Substitutions in a minibinder against a sigma-70 region 3 domain-containing protein

Our target is the RNA polymerase sigma-70 region 3 domain-containing protein from Stomatobaculum.

Target sequence: MRRAGELSGGREEQIQAETENEGMTGADLLSLYLEELKQIPALEAEEEEALLEKLRAGDARARKRLTEGYLGTALAEIQPFVGSMEAGELIGVANLALTAALCDEKILESTVLRDTIKQKVHTALEEAVRENRQSDTGEQTLADRMNALTELSSELAAELGREASPEELASRLDIPLDEVQRLLAMSMQALE

Starting binder: VDEEEFRAALKYFREESKEFLRKYKAGDSPSFVRDFLELQDELIDYIDLMKRIERRRRRRRRR

Folding the sequences together gives this model.
């Protein structure tokens, strides 16, 4: 009876990992992520303005730097929703909403951009919390979109009188060939 | 772009983000920020593709 920890060592380690994950759902993941975000240089006002000009001109590196600079803002918007969903789910929703906002030309022209982004992130979090128990719907809609991509490819084949090559798909969609090949591979993996 | 289709795409990439966060929490990935920025590029490419498909659907619906 001297090795009670050894008797339950494997189960204790598994229970502790599961308990730490559940007991760490909000605070510990958020704390870990916040520590990473603190290492990112803050956006100075002049830097932010210059990046916004570049982003409106289509500069993808400017979008990435602005995204980094706004991750902390997105994280802060999660706080009212802690406990409503797993923290990782909240982080994903907030960061993807930030991405969508930085791709919206109307939002990028706003004179109150930071407040507009906060509102977009908050709205997305409200929607995600409401839909939390209905995640299966999103998976079915994505499958429908993969079918639509396949149908578009079939329509091009019918137009050409033969199967469209990846190069012809890229030309018709105005997307780099390598990107078309990645998207097709991703669609095939999702179906498998 | 159709907002319902856009939200469905966001849900799909939300699952991708959850997998990255699982690895991050387990110590298998040193940076979630780096992984998310790569996911962002994929999401943007997907959104652009959906916009092209939606424009073609609107033209066919008019027939």
């Amino acid at each position: 009876m001297r090795r009670a920890g050894e008797l339950s060592g494997g189960r204790e380690e598994q229970i502790q990992a599961e308990t730490e994950n559940e007991g760490m759902t909000g605070a510990d993941l958020l704390s870990l992520y916040l520590e990473e975000l603190k290492q990112i240089p803050a956006l100075e006002a002049e830097e932010e303005e210059a990046l916004l000009e570049k982003l409106r001109a289509g500069d993808a590196r400017a979008r990435k730097r602005l995204t980094e600079g706004y991750l902390g803002t997105a994280l802060a918007e999660i706080q009212p929703f802690v406990g409503s969903m797993e923290a990782g789910e909240l982080i994903g929703v907030a960061n993807l909403a930030l991405t969508a906002a930085l791709c919206d030309e109307k939002i990028l022209e706003s004179t109150v951009l930071r407040d507009t982004i906060k509102q977009k992130v908050h709205t997305a979090l409200e929607e995600a919390v409401r839909e939390n128990r209905q995640s299966d719907t999103g998976e079915q809609t994505l499958a429908d979109r993969m079918n639509a991509l396949t149908e578009l490819s079939s329509e091009l084949a019918a137009e050409l009188g033969r199967e469209a090559s990846p190069e012809e798909l890229a030309s018709r969609l105005d997307i780099p060939l390598d990107e078309v090949q990645r998207l097709l591979a991703m669609s095939m993996q999702a179906l498998e | 772009v159709d907002e319902e289709e856009f939200r469905a795409a966001l849900k799909y990439f939300r699952e991708e983000s959850k997998e990255f966060l699982r690895k991050y929490k387990a110590g298998d990935s040193p940076s979630f920020v780096r992984d998310f920025l790569e996911l962002q590029d994929e999401l943007i490419d997907y959104i652009d593709l959906m916009k092209r498909i939606e424009r073609r659907r609107r033209r066919r619906r008019r027939r």

Every structure and every statement about binding here comes from computation rather than experiment.

We begin with I44→G, in the binder's second helix, where the isoleucine rests against target R63, T99 and C103. Here's what the substitution is predicted to do: it lowers affinity sharply. Glycine only grazes R63 and C103, and the binder shifts. Binder D48 and R55 find salt bridges to target R63 and E105, but in this design they apparently cannot make up for the lost packing. We keep the starting sequence as the working design.

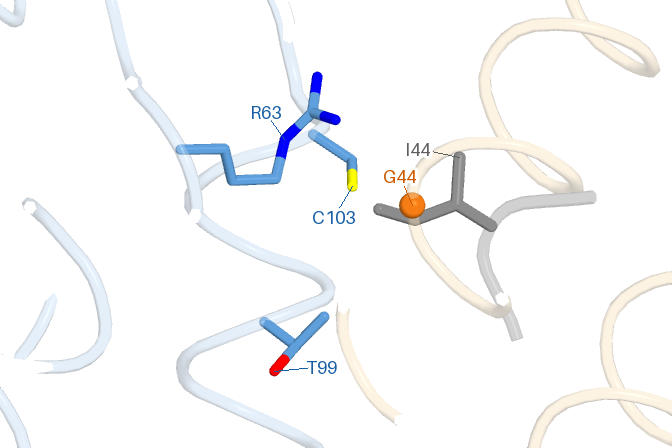
I44→G beside target R63, T99 and C103, with the old side chain in gray, the new one in orange and target residues in blue. Each close-up shows one of several predicted models, with close polar atoms joined by dashes; the text follows the consensus of the predictions, so the two can differ.

Next comes S31→A, in the loop between the binder's helices, where the serine hydrogen-bonds to target E36. The predicted effect on binding is strongly unfavorable. The binder no longer has a reliable placement, so we cannot read new contacts. Alanine has no hydroxyl to offer the glutamate, and the serine may also help shape the loop.

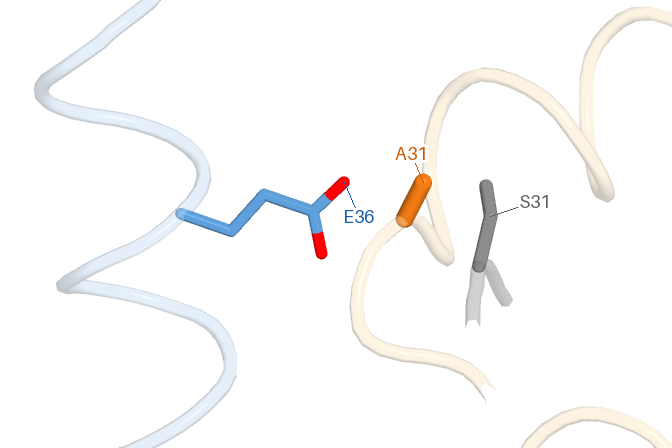
S31→A with target E36.

F32→L takes us to the start of the second helix. The phenylalanine lies against target Y33 and I91, and its backbone hydrogen-bonds to target E36. The computed verdict is stabilizing for binding. Leucine gives up I91 but keeps the other contacts, and the binder shifts so that its V1 reaches target D104 and its F6 reaches A101 and K120. Perhaps the smaller side chain lets the helices settle more comfortably. We carry L32 forward in the working design.

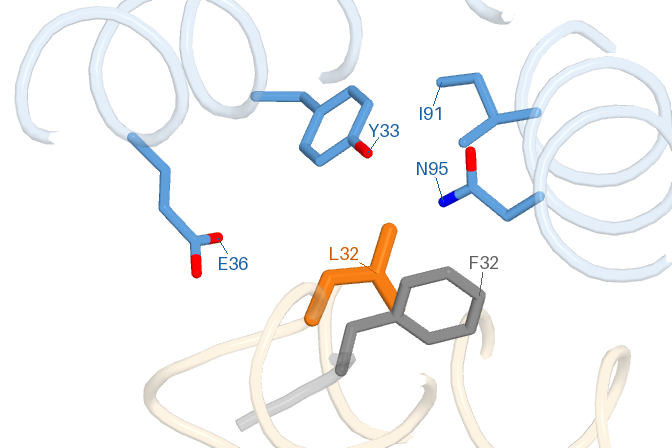
F32→L with target Y33, E36, I91 and N95.

Now we try Q40→L. In the middle of the second helix, this glutamine touches target R63, T99 and C103 and hydrogen-bonds to T67. Predicted binding moves downward. Leucine fits against target T67, N95, L96 and T99, but it cannot hydrogen-bond, and the new contacts at the binder's N-terminus are lost. A site lined with threonines and an asparagine plausibly suits an amide better. Q40 stays.

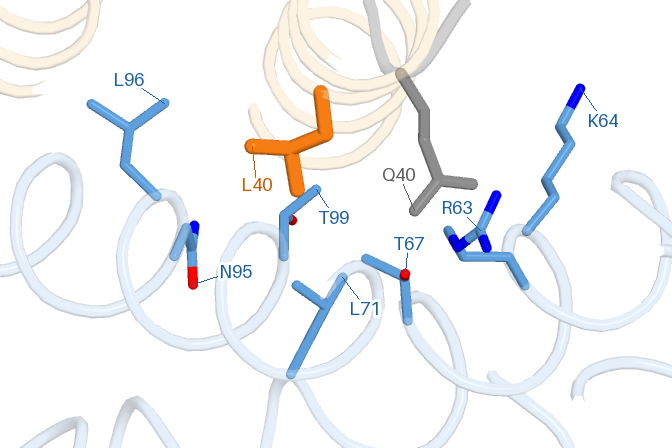
Q40→L with target R63, T67, N95, L96 and T99.

The next trial pairs L37→K with M50→W, both in the second helix. Binder L37 sits against target K64, T67 and E68, with a backbone hydrogen bond to K64, while M50 has no consistent partner. Together they are predicted to lower affinity a great deal, and no trustworthy pose emerges. Putting a charge into a packed position beside target K64 could be responsible, but we cannot separate that from the bulky tryptophan. We keep neither.

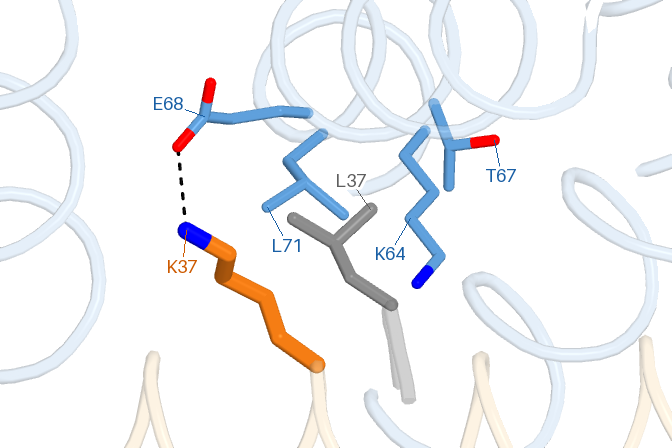
L37→K with target K64, T67, E68 and L71.

In the first helix, R14→K replaces an arginine that forms a salt bridge with target E131. The modelled effect on binding is very unfavorable. Lysine only brushes target L96 and E131, and the N-terminal contacts disappear as the binder moves. The charge is unchanged, so arginine's longer reach and broad guanidinium group probably matter. R14 stays.

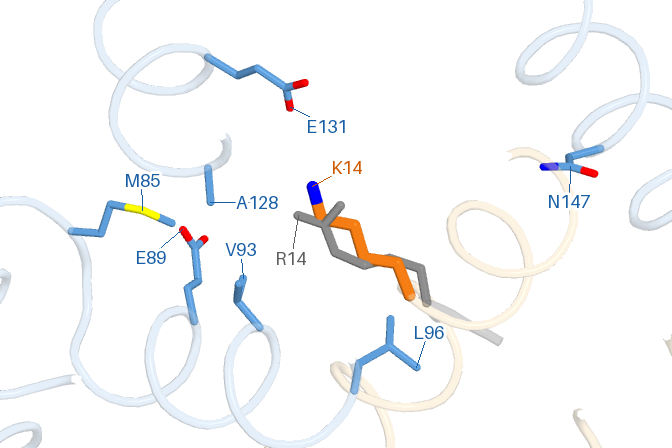
R14→K with target E89, V93, L96 and E131.

F6→M changes a ring near the binder's N-terminus that covers target A97, A100, A101 and K120. The prediction here is destabilizing. Methionine finds no lasting contact, and binder R14 loses its bridge to target E131. A flat, rigid ring likely covers this alanine-rich surface better than a flexible chain, so we retain F6.

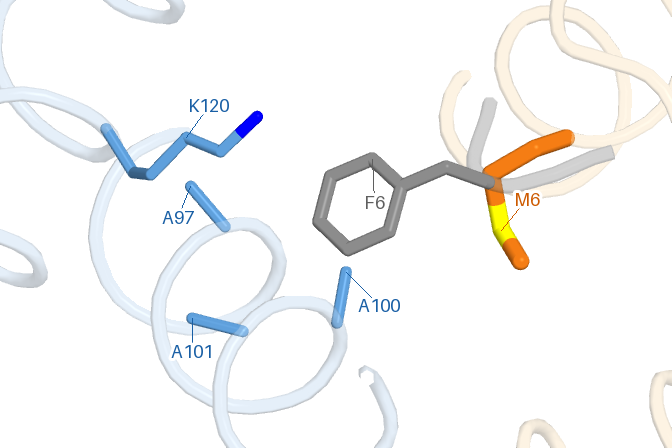
F6→M with target A97, A100, A101 and K120.

Now Y24→F comes together with I44→G. Binder Y24, in the first helix, lies against target L29, L32 and Y33 and hydrogen-bonds to E36, while binder I44 touches target R63 and C103. The direction of predicted binding is upward. F24 stays against the target's L29 and L32, and the backbone of G44 hydrogen-bonds to R63. In the shifted pose, binder R14 gains target L96 and binder V33 gains Y33 and L37, although the N-terminal contacts go.

Notice that G44 was very costly on its own in the starting design. With L32 and F24 present, its lack of bulk may allow a closer approach to target R63, but we cannot credit either substitution separately. Both join L32 in the working design.

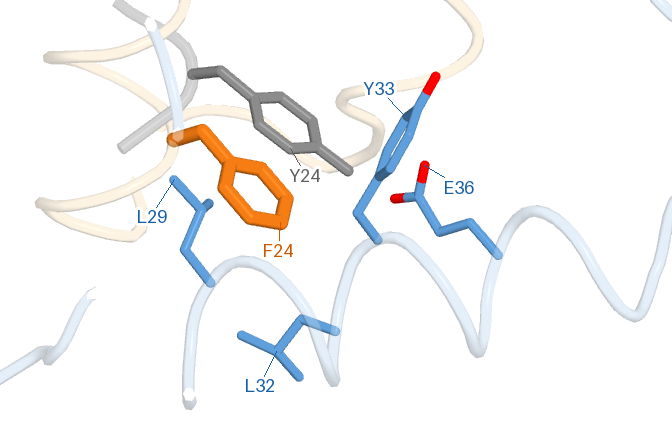
Y24→F with target L29, L32, Y33 and E36.

E4→K reverses a charge early in the first helix, at a position with no regular target contact. It leaves predicted affinity essentially unchanged. The lysine finds no partner either, which presumably explains the indifference. The working design keeps E4.

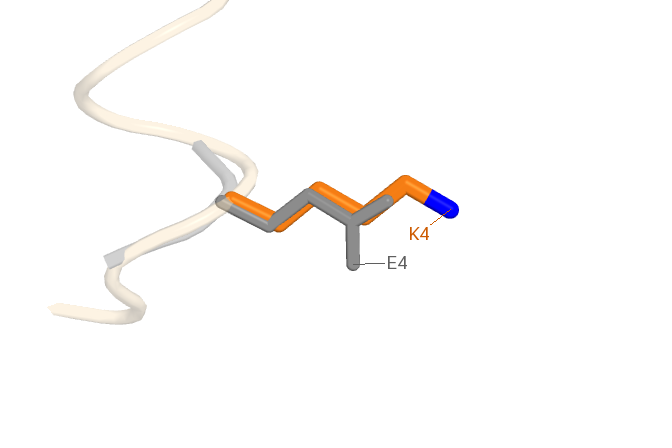
E4→K, with the old binder laid onto the new pose and no target residue near enough to draw.

We then combine K18→R with Q40→L. Binder K18, in the first helix, just reaches target E89. Binder Q40 now nestles among target T67, N95 and T99, hydrogen-bonding to T99 and the backbone of N95. The computed effect on binding is about null. R18 forms a salt bridge with E89, while L40 trades the hydrogen bonds for contact with target L96, which binder L39 loses. Gains and losses may cancel, or leucine may simply cost less in this pose. Neither is adopted.

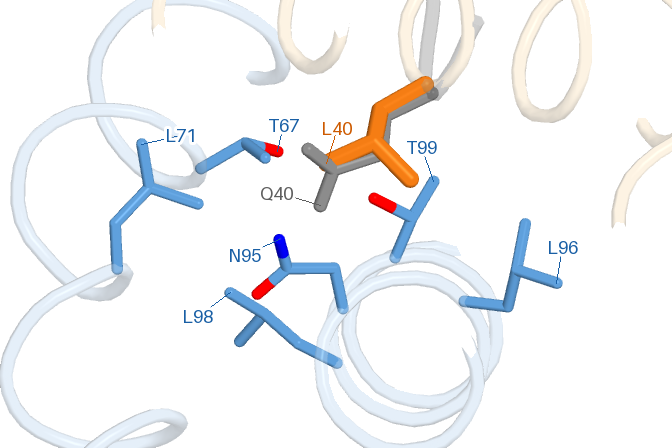
Q40→L with target T67, N95, L96 and T99.

D41→E lengthens an acidic side chain in the second helix. The aspartate holds target R63 through a salt bridge and a backbone hydrogen bond. The predicted verdict is neutral. Glutamate pairs with target K64 instead, and binder G44 loses its bond to R63. With neighboring basic residues on offer, an acid seems able to use either. We stay with D41.

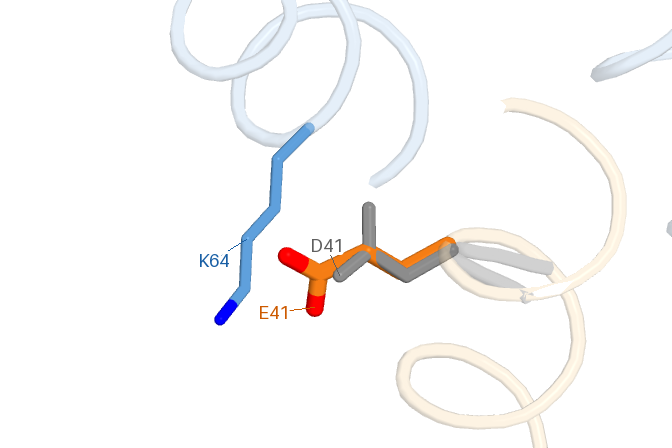
D41→E with target K64, the old binder laid onto the new pose.

Next we have S31→N with Q40→L. In the working design, the loop serine only skims target E36, and Q40 has its hydrogen bonds to target N95 and T99. Predicted binding falls steeply. N31 also skims E36, and L40 makes the same contacts as it did alongside R18. Since that pairing was tolerated, suspicion falls on the asparagine or on this particular combination, but the contacts do not explain the size of the drop. We discard both.

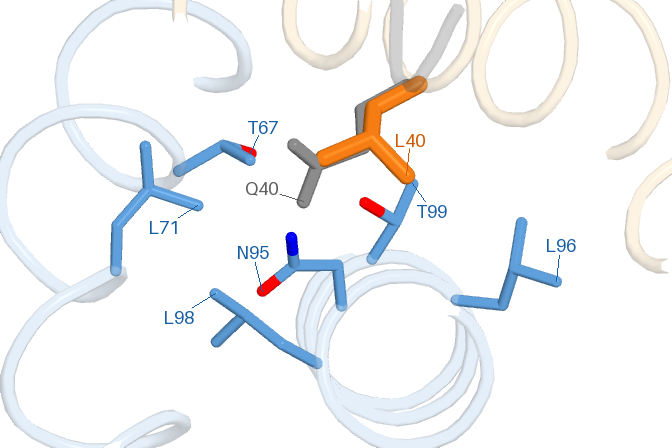
Q40→L amid target T67, N95, L96 and T99.

S17→A is tried with S31→N. Binder S17, in the first helix, has no persistent target contact, and S31 is at the edge of target E36. This pair is predicted to lower affinity severely. A17 lightly touches target G92, N31 remains marginal, and binder R14 even regains its bridge to E131. These contacts give no clear cause, though an altered loop shape is possible. Both serines stay.

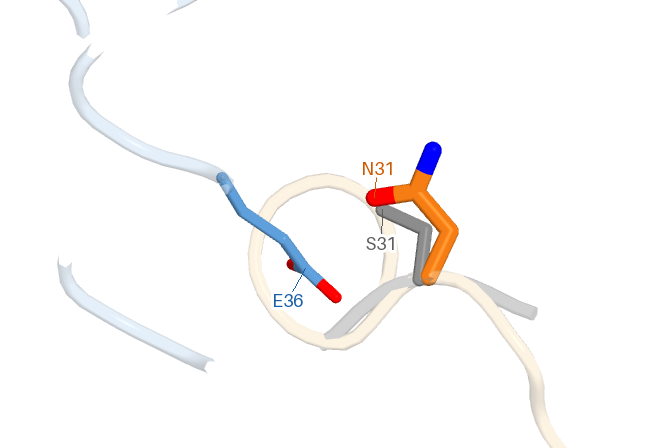
S31→N with target E36.

Now F20→V accompanies Q40→L. Binder F20, in the first helix, makes no stable contact with the target, whereas Q40 is bonded to target N95 and T99. The modelled effect on binding is close to null. V20 stays clear of the target, L40 again takes target L96 as binder L39 lets go, and binder L21 picks up target L29. Extra hydrophobic contact may offset the missing hydrogen bonds. The working design is unchanged.

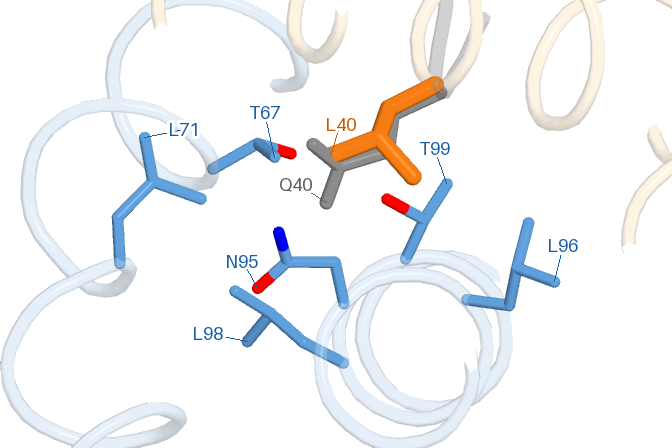
Q40→L alongside target T67, N95, L96 and T99.

Q40→H puts a ring in place of that same glutamine, between target T67, N95 and T99. The computed verdict is strongly destabilizing. Histidine touches both threonines but makes neither hydrogen bond. Nearby, binder L37 loses target L71, and binder D41 turns toward K64. So polarity alone is not enough: the rigid ring seems to offer neither glutamine's bonding geometry nor leucine's packing. We keep Q40.

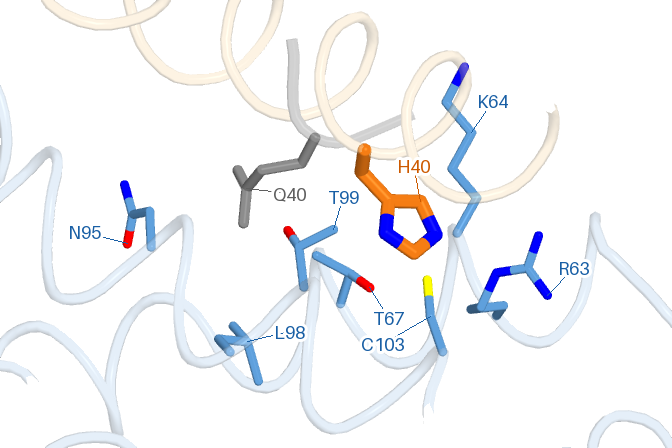
Q40→H with target R63, K64, T67, N95 and T99.

The next pair is L21→V and S31→N. Binder L21, in the first helix, rests on target G88, and S31 has its slight contact with target E36. Predicted binding shows no real movement. Valine still covers G88, N31 still grazes E36, and binder F24 gains contact with E36. Asparagine at 31 is therefore not always harmful, and its effect appears to depend on the accompanying substitution. We adopt neither.

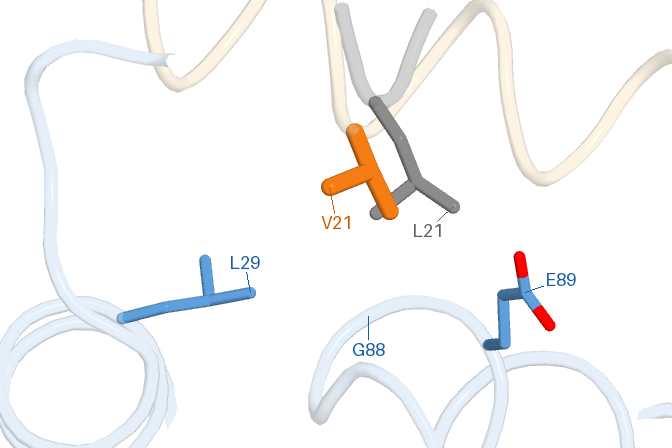
L21→V with target L29, G88 and E89.

V33→K and I47→L sit toward opposite ends of the second helix's binding face. Binder V33 touches target Y33, E36 and L37, with a backbone hydrogen bond to E36, and I47 covers target A100 and C103. Together they keep predicted affinity about where it is. K33 preserves the backbone bond and exchanges Y33 for target I40, while L47 keeps the isoleucine's partners. Lysine's long hydrocarbon stem can probably stand in for valine here. We retain V33 and I47.

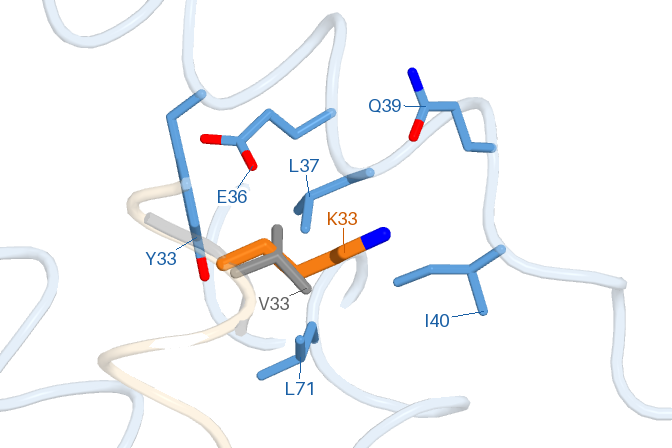
V33→K with target Y33, E36, L37 and I40.

Now we take K18→R alone, replacing the lysine that just reaches target E89. The predicted effect on binding is essentially null. Arginine makes the salt bridge, and binder F36 gains target N95 while binder L39 loses L96. A bridge at the edge of an interface competes with water, which may be why it adds so little. K18 stays.

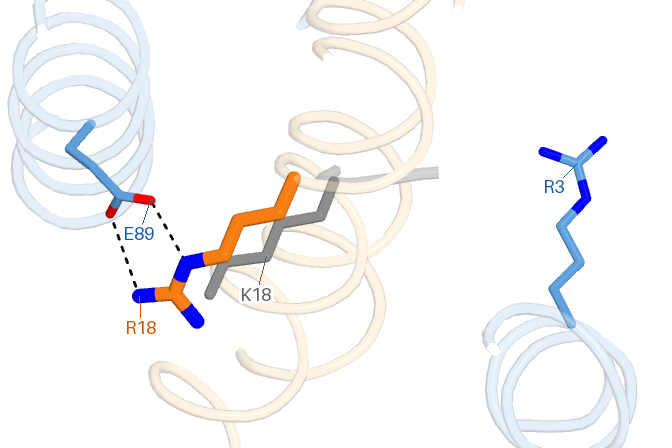
K18→R with target R3 and E89.

The best design overall carries Y24→F, F32→L and I44→G. It has a confidently modelled interface and is predicted to bind far better than the starting sequence.

Final binder: VDEEEFRAALKYFREESKEFLRKFKAGDSPSLVRDFLELQDELGDYIDLMKRIERRRRRRRRR

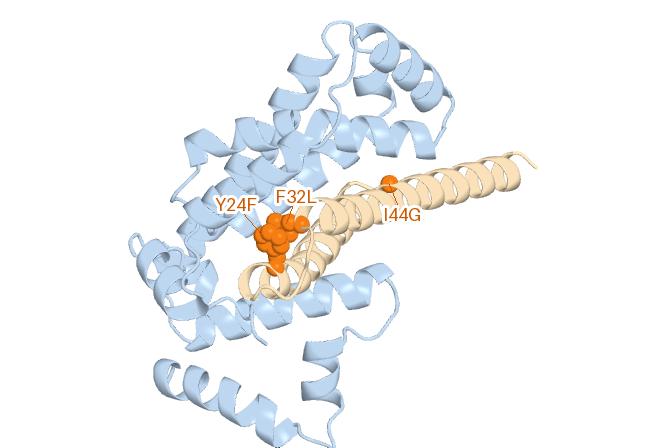
The final complex, with the target in pale blue, the binder in pale orange and the side chains that differ from the start as orange spheres.

So what does this target want? The predictions favor a mostly hydrophobic face, with binder F24 against target L29 and L32, binder L32 and V33 against target Y33, and binder L37 against T67, E68 and L71. Binder F36 covers target I91 and G92, binder F13, L39 and L43 gather around L96, and I47 covers A100 and C103. At position 32, leucine is favored over phenylalanine.

Polar contacts complete the modelled interface. The backbone at binder positions 32 and 33 bonds to target E36, and glutamine at 40 bonds to N95 and T99. Target R63 is met by binder D41, D45 and D48 and by the backbone of G44, a glycine favored only in the company of F24 and L32.

The predictions also favor keeping arginine at 14, serine at 31 and, in the pose where it meets the target, phenylalanine at 6. They argue against histidine at 40, alanine at 31, and lysine at 37 combined with tryptophan at 50. Leucine at 40 and asparagine at 31 are at best tolerated, while the charge reversal at 4 and the added salt bridge at 18 bring no predicted gain.